# Shaping a nanobody against aspartate 1-decarboxylase

The target was a bacterial aspartate 1-decarboxylase: MKRYLRAKLHNATVTGKELFYSGSIQLDPDLMDAVGFEPYEIVLVINLANAHRFETYINPGKRGSREVILQGGTARLGEVGDKLIIMSFVWAEALPDKPKVVFLGEGNRIEQ

The starting binder was a 117-residue nanobody (VHH): QVQLQESGGGLVEAGGSLRLSCLGSGLISRIWAMGWFRQAPGKEREFVASIDLKTGSTNYADSVKGRFTISRDNAKNTVYLQMSSLKPEDTAVYYCAGLIDDDNKVWGQGTQVTVSS

This is the structural model for those sequences.
């Protein structure tokens, strides 16, 4: 049994912070759908601006907003404008299907 | 351990201004963020504004954007809420809150703000 990369959302720009909230990362459901993330899924987040790496869960936000919001304690780990890599993993006995990887462009628009 | 005390509440006419203060004492180095909440009679306590004490980043409820400003004076261990263009709907008890660690809150006792028409 090994842990494999299942999905990766690359170059997600932080659009907001909500300090008085449960520790999570809030994502536009359109972004979640594109990469195959689900509500409350545990993800590893890498902040490219400061090299922080942390685990949190996904909290679905407003569809179509293209927002990426650091909530609660995760807001201590980044600032608006920072670029993130957000990854989920799967445990499998054999090599699973190729991971789903999506890149975001300006304004968190889906590119690939 | 950590204590927060609000001041500056009172009666003010609609269109007026008021400045609330929140003084921290005790182990205040544990507080990494401060915020203001308010509770009107018969309503749930609602978020008003917050400030990250390390970075200075602020956030506001939509209902107060452009009218209220949260600020800090770290040397005095004080956070302020400058309220302008006050409306009767802003009438509430205003509470200062501090975040300790990731999810623990410390609350002040509250200060009454009453906006008359």
């Amino acid at each position: 049994m090994k842990r494999y990369l299942r999905a990766k959302l690359h170059n997600a720009t932080v659009t907001g912070k909500e300090l008085f909230y449960s520790g999570s990362i809030q994502l536009d459901p359109d972004l979640m759908d594109a990469v195959g993330f689900e509500p409350y899924e545990i993800v590893l987040v890498i902040n490219l601006a400061n090299a922080h790496r942390f685990e949190t869960y996904i909290n679905p936000g407003k569809r179509g907003s293209r927002e990426v919001i650091l909530q609660g304690g995760t807001a201590r780990l980044g600032e608006v404008g920072d670029k993130l890599i957000i990854m989920s993993f799967v445990w499998a006995e054999a090599l699973p299907d190729k991971p789903k990887v999506v890149f975001l462009g300006e304004g968190n628009r889906i590119e690939q | 351990q950590v204590q927060l005390q609000e001041s500056g509440g009172g009666l003010v006419e609609a269109g007026g201004s008021l400045r609330l203060s929140c003084l921290g004492s005790g182990l205040i180095s544990r507080i990494w963020a401060m915020g203001w909440f308010r509770q009107a009679p018969g309503k749930e306590r609602e978020f008003v504004a917050s400030i990250d004490l390390k970075t200075g980043s602020t956030n506001y409820a939509d209902s107060v954007k452009g009218r209220f400003t949260i600020s800090r004076d770290n040397a005095k261990n004080t956070v302020y809420l400058q309220m302008s263009s006050l409306k009767p709907e802003d009438t509430a008890v205003y509470y200062c809150a501090g975040l300790i660690d990731d999810d623990n809150k410390v609350w002040g006792q509250g200060t009454q703000v009453t906006v008359s028409s």

The site on the target combined a strand (Gly16, Lys17 and Glu18), the hydrophobic loop residues that followed it (Leu19 and Phe20), a helical patch (Gly73, Ala75 and Arg76) and the loops flanking that patch (Gly72, Glu79 and Val80). Numbering here runs sequentially along each chain and follows no antibody scheme.

At the start, the binder's Phe37, Ser50, Ala97, Leu99 and Lys105 gathered around target Phe20, while its Trp32 and Leu99 lay against target Leu19. Salt bridges joined binder Asp52 to target Lys17 and binder Asp102 to target Arg76.

All structures and all effects on binding were computed rather than measured. Each candidate added one mutation to the best design so far, the current lead, and was compared with it.

## 1. T55G

The predicted effect of T55G on binding was favorable. Thr55, in the binder's CDR2, only grazed target Glu79, and glycine did the same. Nearby, however, binder Asp52 gained a contact with target Leu19. Glycine allows backbone shapes that threonine resists, so it may have let the loop settle more comfortably. This candidate became the current lead.

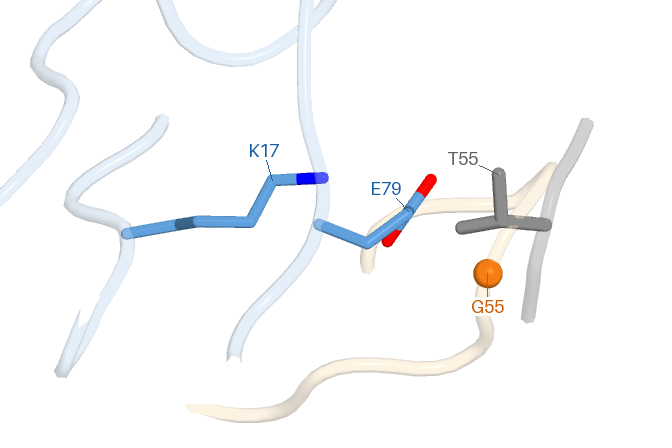
T55G with target Lys17 and Glu79, showing the old side chain in gray, the new residue in orange and the target's residues in blue. In every panel, a dashed line is a polar contact in that particular model; some don't hold up in repeat predictions, and the text doesn't count them.

## 2. L99I

Compared with the current lead, L99I had lower predicted affinity. Leu99 in the binder's CDR3 rested against target Leu19 and Phe20, and isoleucine kept both partners, so the contacts alone did not explain the loss. Isoleucine branches closer to the backbone, which may have fitted less well in this version of the interface. Leucine stayed.

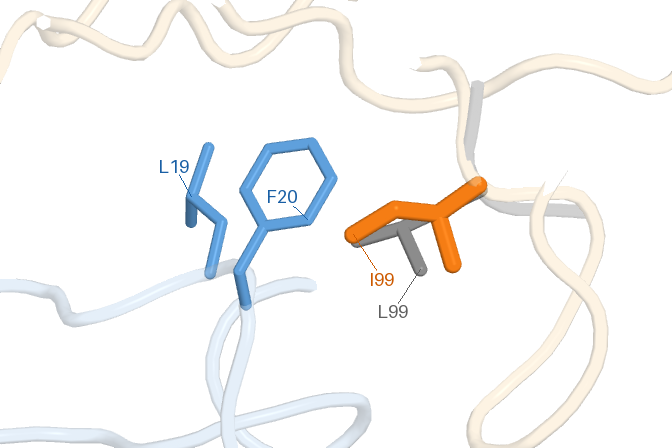
L99I beside target Leu19 and Phe20.

## 3. D52S

Modelled against the target, D52S showed a loss in affinity. Asp52 in the binder's CDR2 had formed a salt bridge with target Lys17 and leaned on Leu19, although it also sat near the negative charge of Glu79. Serine removed that possible repulsion but hardly reached Lys17 or Leu19.

Binder Ser57 picked up a contact with target Lys17, which was not enough to compensate. The salt bridge and packing were probably worth more than the like charge cost, and Asp52 was kept.

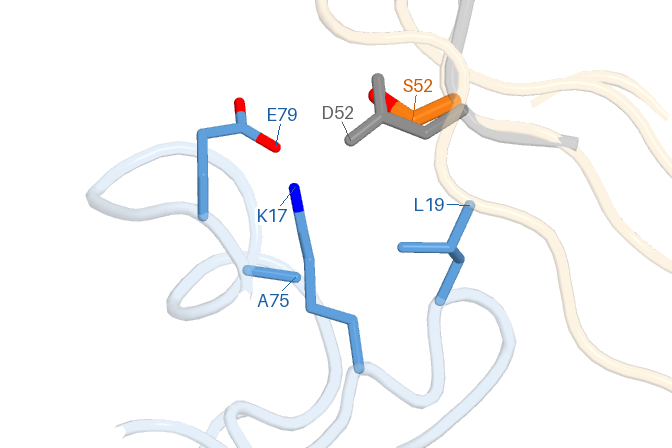
D52S among target Lys17, Leu19, Ala75 and Glu79.

## 4. K105N

As a result of K105N, affinity was predicted to drop. Lys105 in the binder's CDR3 had lain against target Phe20, which the shorter asparagine only brushed. Lysine carries a long hydrocarbon stem beneath its charge, and that stem probably helped cover the aromatic ring. The mutation was discarded.

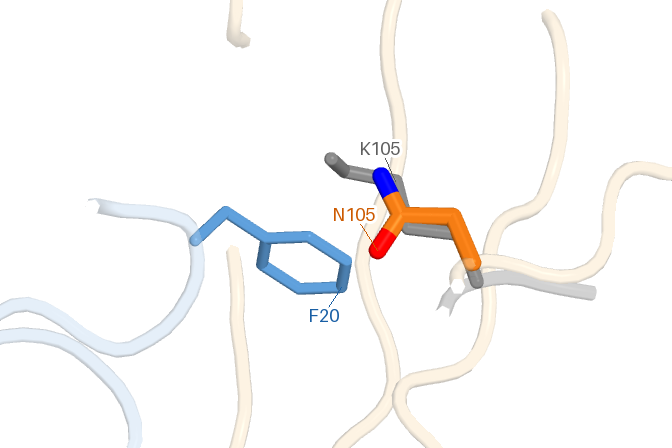
K105N next to target Phe20.

## 5. A97H

A97H was flagged for a large predicted loss of affinity. The small methyl group of Ala97, in the binder's CDR3, had sat directly against target Phe20. With histidine, no reliable bound arrangement emerged, leaving no new contacts to inspect. A bulky, polar ring plausibly intruded on the space that Phe20 needed. Alanine remained.

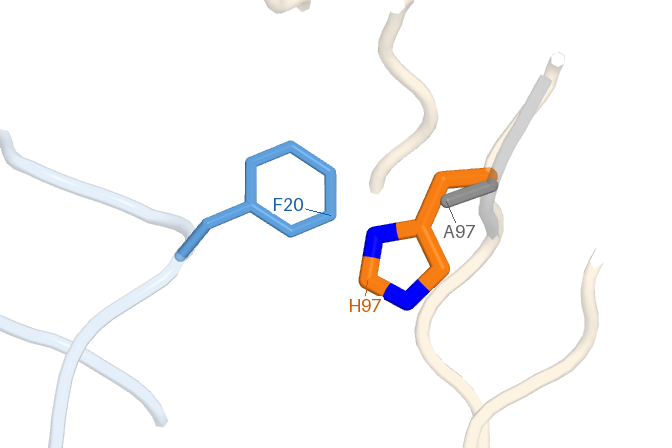
A97H with target Phe20.

## 6. W32I

When the binder was modified by W32I, its computed affinity fell sharply. In the current lead, Trp32 of CDR1 spanned target Leu19, Gly72, Gly73 and Arg76, linking the hydrophobic loop to the helical patch. The isoleucine candidate could not be placed on the target with confidence. Hydrophobicity alone seemed insufficient here, perhaps because the span called for a broad, flat ring. Tryptophan was retained.

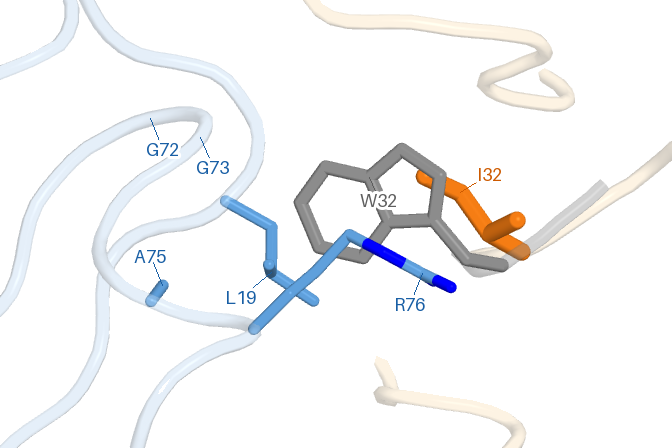
W32I among target Leu19, Gly72, Gly73, Ala75 and Arg76.

## 7. A33F

For A33F, the expected effect on binding was strongly unfavorable. Ala33 in the binder's CDR1 had nestled against target Leu19, and phenylalanine gave no trustworthy model of the complex. Aromatic rings often pair well with leucine, but where a methyl group already made contact there was probably no room for one. The current lead was unchanged.

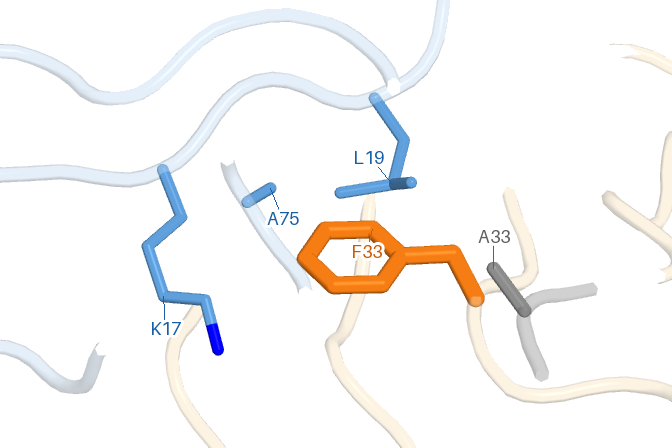
A33F near target Lys17, Leu19 and Ala75.

## 8. G55P

Predicted affinity with G55P was far lower than that of the current lead. Binder Gly55 had made only a glancing contact with target Glu79, so its contacts offered little explanation, and the proline candidate had no dependable bound structure. Proline restricts the backbone severely. The order of glycine, then threonine, then proline suggested that this part of CDR2 needed conformational freedom. Glycine stayed.

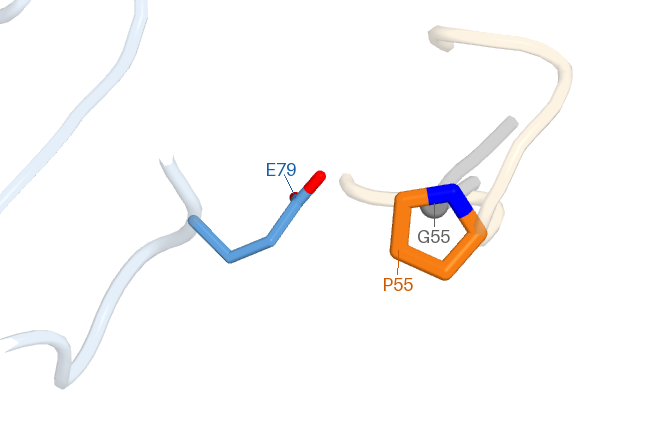
G55P alongside target Glu79.

## 9. L99G

Assessed against the target, L99G gave a large loss in modelled affinity. Glycine deleted the binder side chain that had touched both target Leu19 and Phe20, and the complex could no longer be predicted with confidence. Given the milder setback with isoleucine, hydrophobic bulk appeared to be the main requirement at this position. Leu99 was kept.

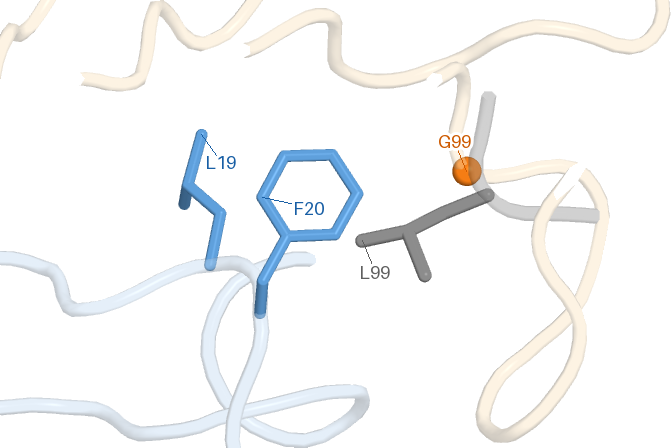
L99G with target Leu19 and Phe20.

## 10. S50E

As a result of S50E, the binder gained predicted affinity. Ser50 in its CDR2 had contacted only target Phe20. The longer glutamate lay against both Leu19 and Phe20 and formed hydrogen bonds to the backbone of each.

A charged group can look out of place beside hydrophobic residues, but their backbone NH groups still need partners, and a carboxylate is a good acceptor. That pairing probably explained the gain. The candidate, carrying T55G+S50E, became the current lead.

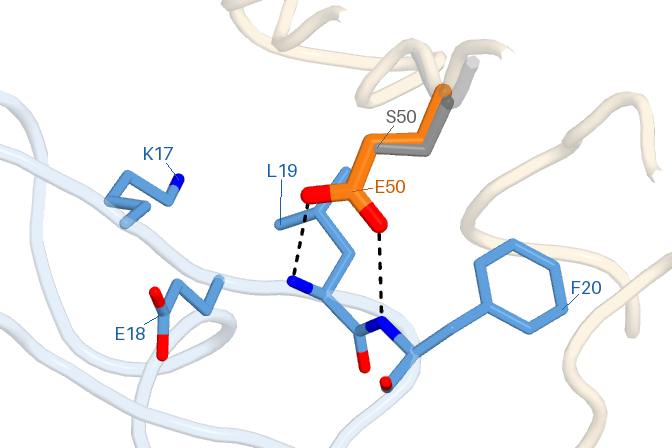
S50E beside target Lys17, Glu18, Leu19 and Phe20.

## 11. S57Y

S57Y was flagged for a predicted gain in affinity. Ser57 in the binder's CDR2 had hydrogen-bonded to target Glu79 in the starting design, but in the current lead it merely skimmed Lys17 and Leu19. Tyrosine reached target Gly16, Lys17 and Val80 and made a hydrogen bond to the Lys17 backbone. The larger side chain seemed to cover surface that serine had left unused. The current lead now carried T55G+S50E+S57Y.

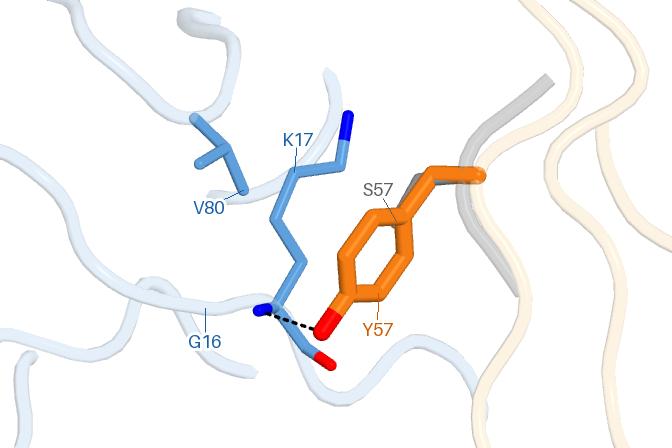
S57Y with target Gly16, Lys17 and Val80.

## 12. E50Y

With E50Y in the binder, expected affinity fell steeply. Binder Glu50 had fitted along target Glu18, Leu19 and Phe20 while hydrogen-bonding to the backbone of the latter two. Tyrosine yielded no convincing bound model. Since small serine had been workable and glutamate better, the rigid ring was probably both too bulky and unable to reproduce those bonds. Glutamate remained.

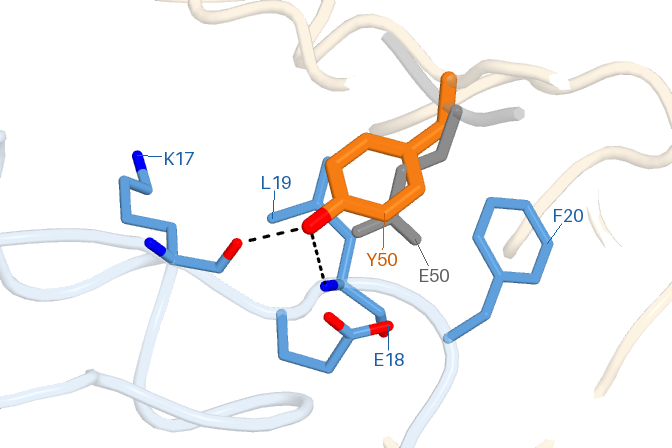
E50Y near target Lys17, Glu18, Leu19 and Phe20.

## 13. L99I

Tried again on the newer lead, L99I had an essentially neutral predicted effect on binding. Isoleucine once more preserved the contacts with target Leu19 and Phe20. Elsewhere in CDR3, binder Asp101 gained a backbone hydrogen bond to target Arg76, while binder Asp102 lost its contact with target Gly73.

That rearrangement may have offset the penalty seen earlier, suggesting that a conservative mutation can depend on its surroundings. With no advantage to show, it was not carried forward.

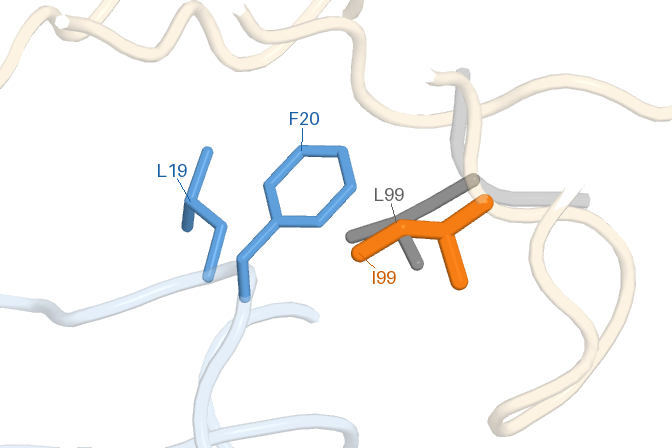
L99I next to target Leu19 and Phe20.

## 14. D102E

Relative to the current lead, D102E had similar computed affinity. Asp102 in the binder's CDR3 had touched target Gly73 and formed a salt bridge with Arg76. Glutamate kept the Gly73 contact but lost the bridge. That ion pair may therefore have contributed little, as often happens when water competes for the charges. The current lead kept aspartate.

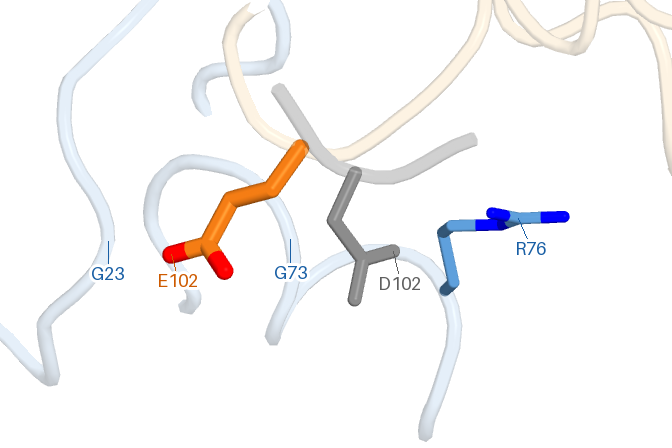
D102E among target Gly23, Gly73 and Arg76.

## 15. G35K

Modelled against the target, G35K showed a large loss in affinity. Gly35 in the binder's CDR1 had only just met target Phe20, and with lysine the binder found no clear placement. Such a faint contact might suggest space to fill, but a long, charged side chain probably crowded either Phe20 or the binder residues around it. Glycine was retained.

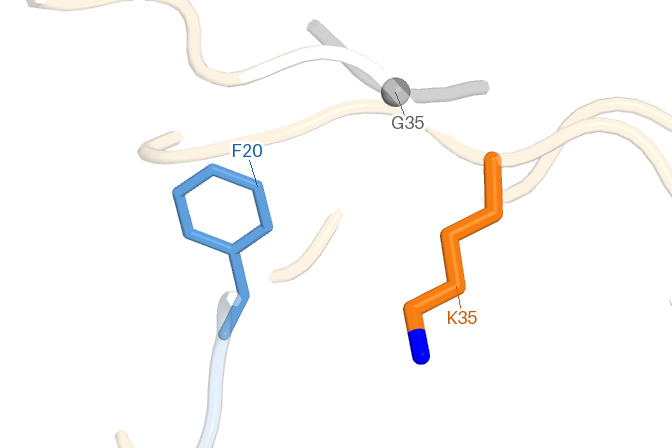
G35K beside target Phe20.

## 16. Y57V

As a result of Y57V, predicted affinity was neither appreciably gained nor lost. Valine at binder position 57 still pressed on target Lys17, but gave up tyrosine's contacts with Gly16 and Val80 and its hydrogen bond to the Lys17 backbone. The earlier gain over serine may thus have come mainly from packing against Lys17, which both larger residues provided. Tyrosine stayed in the current lead.

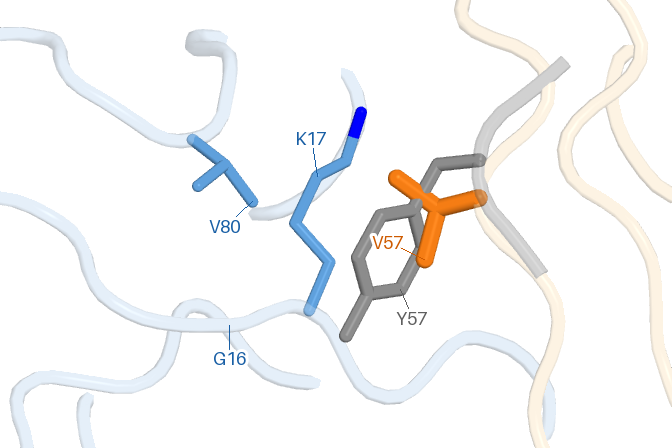
Y57V with target Gly16, Lys17 and Val80.

## The best design and what this target wants

The best design overall was candidate 11, carrying T55G+S50E+S57Y: QVQLQESGGGLVEAGGSLRLSCLGSGLISRIWAMGWFRQAPGKEREFVAEIDLKGGYTNYADSVKGRFTISRDNAKNTVYLQMSSLKPEDTAVYYCAGLIDDDNKVWGQGTQVTVSS

Its mutations all lay in CDR2. It was predicted to bind far better than the starting nanobody, although confidence in its modelled interface was only moderate.

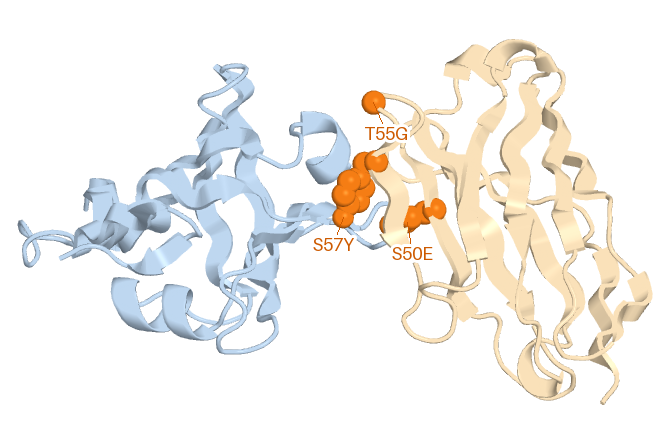
The whole final complex, with the target in pale blue, the binder in pale orange and the side changes from T55G+S50E+S57Y as orange spheres.

Above all, the predictions favored a close fit around target Leu19 and Phe20. On the binder, that meant a broad aromatic ring at Trp32, hydrophobic bulk at Leu99 and a long side chain at Lys105. Framework Phe37 also lined this patch, but was never varied. Small residues appeared just as important, since bulky replacements for binder Ala33, Gly35 and Ala97 each brought a large predicted loss.

In the binder's CDR2, the predictions favored glutamate at position 50 to bond with the backbone of the target's hydrophobic loop, aspartate at 52 to pair with target Lys17, and flexible glycine at 55. Position 57 did best with a side chain able to pack against Lys17, with tyrosine and valine serving about equally. In CDR3, position 102 accepted either acidic residue, with or without a salt bridge to target Arg76.

The changes to avoid, by these predictions, were those likely to crowd the target's Leu19 and Phe20, strip away the side chains covering them, break the salt bridge to its Lys17, or stiffen the binder's backbone at position 55.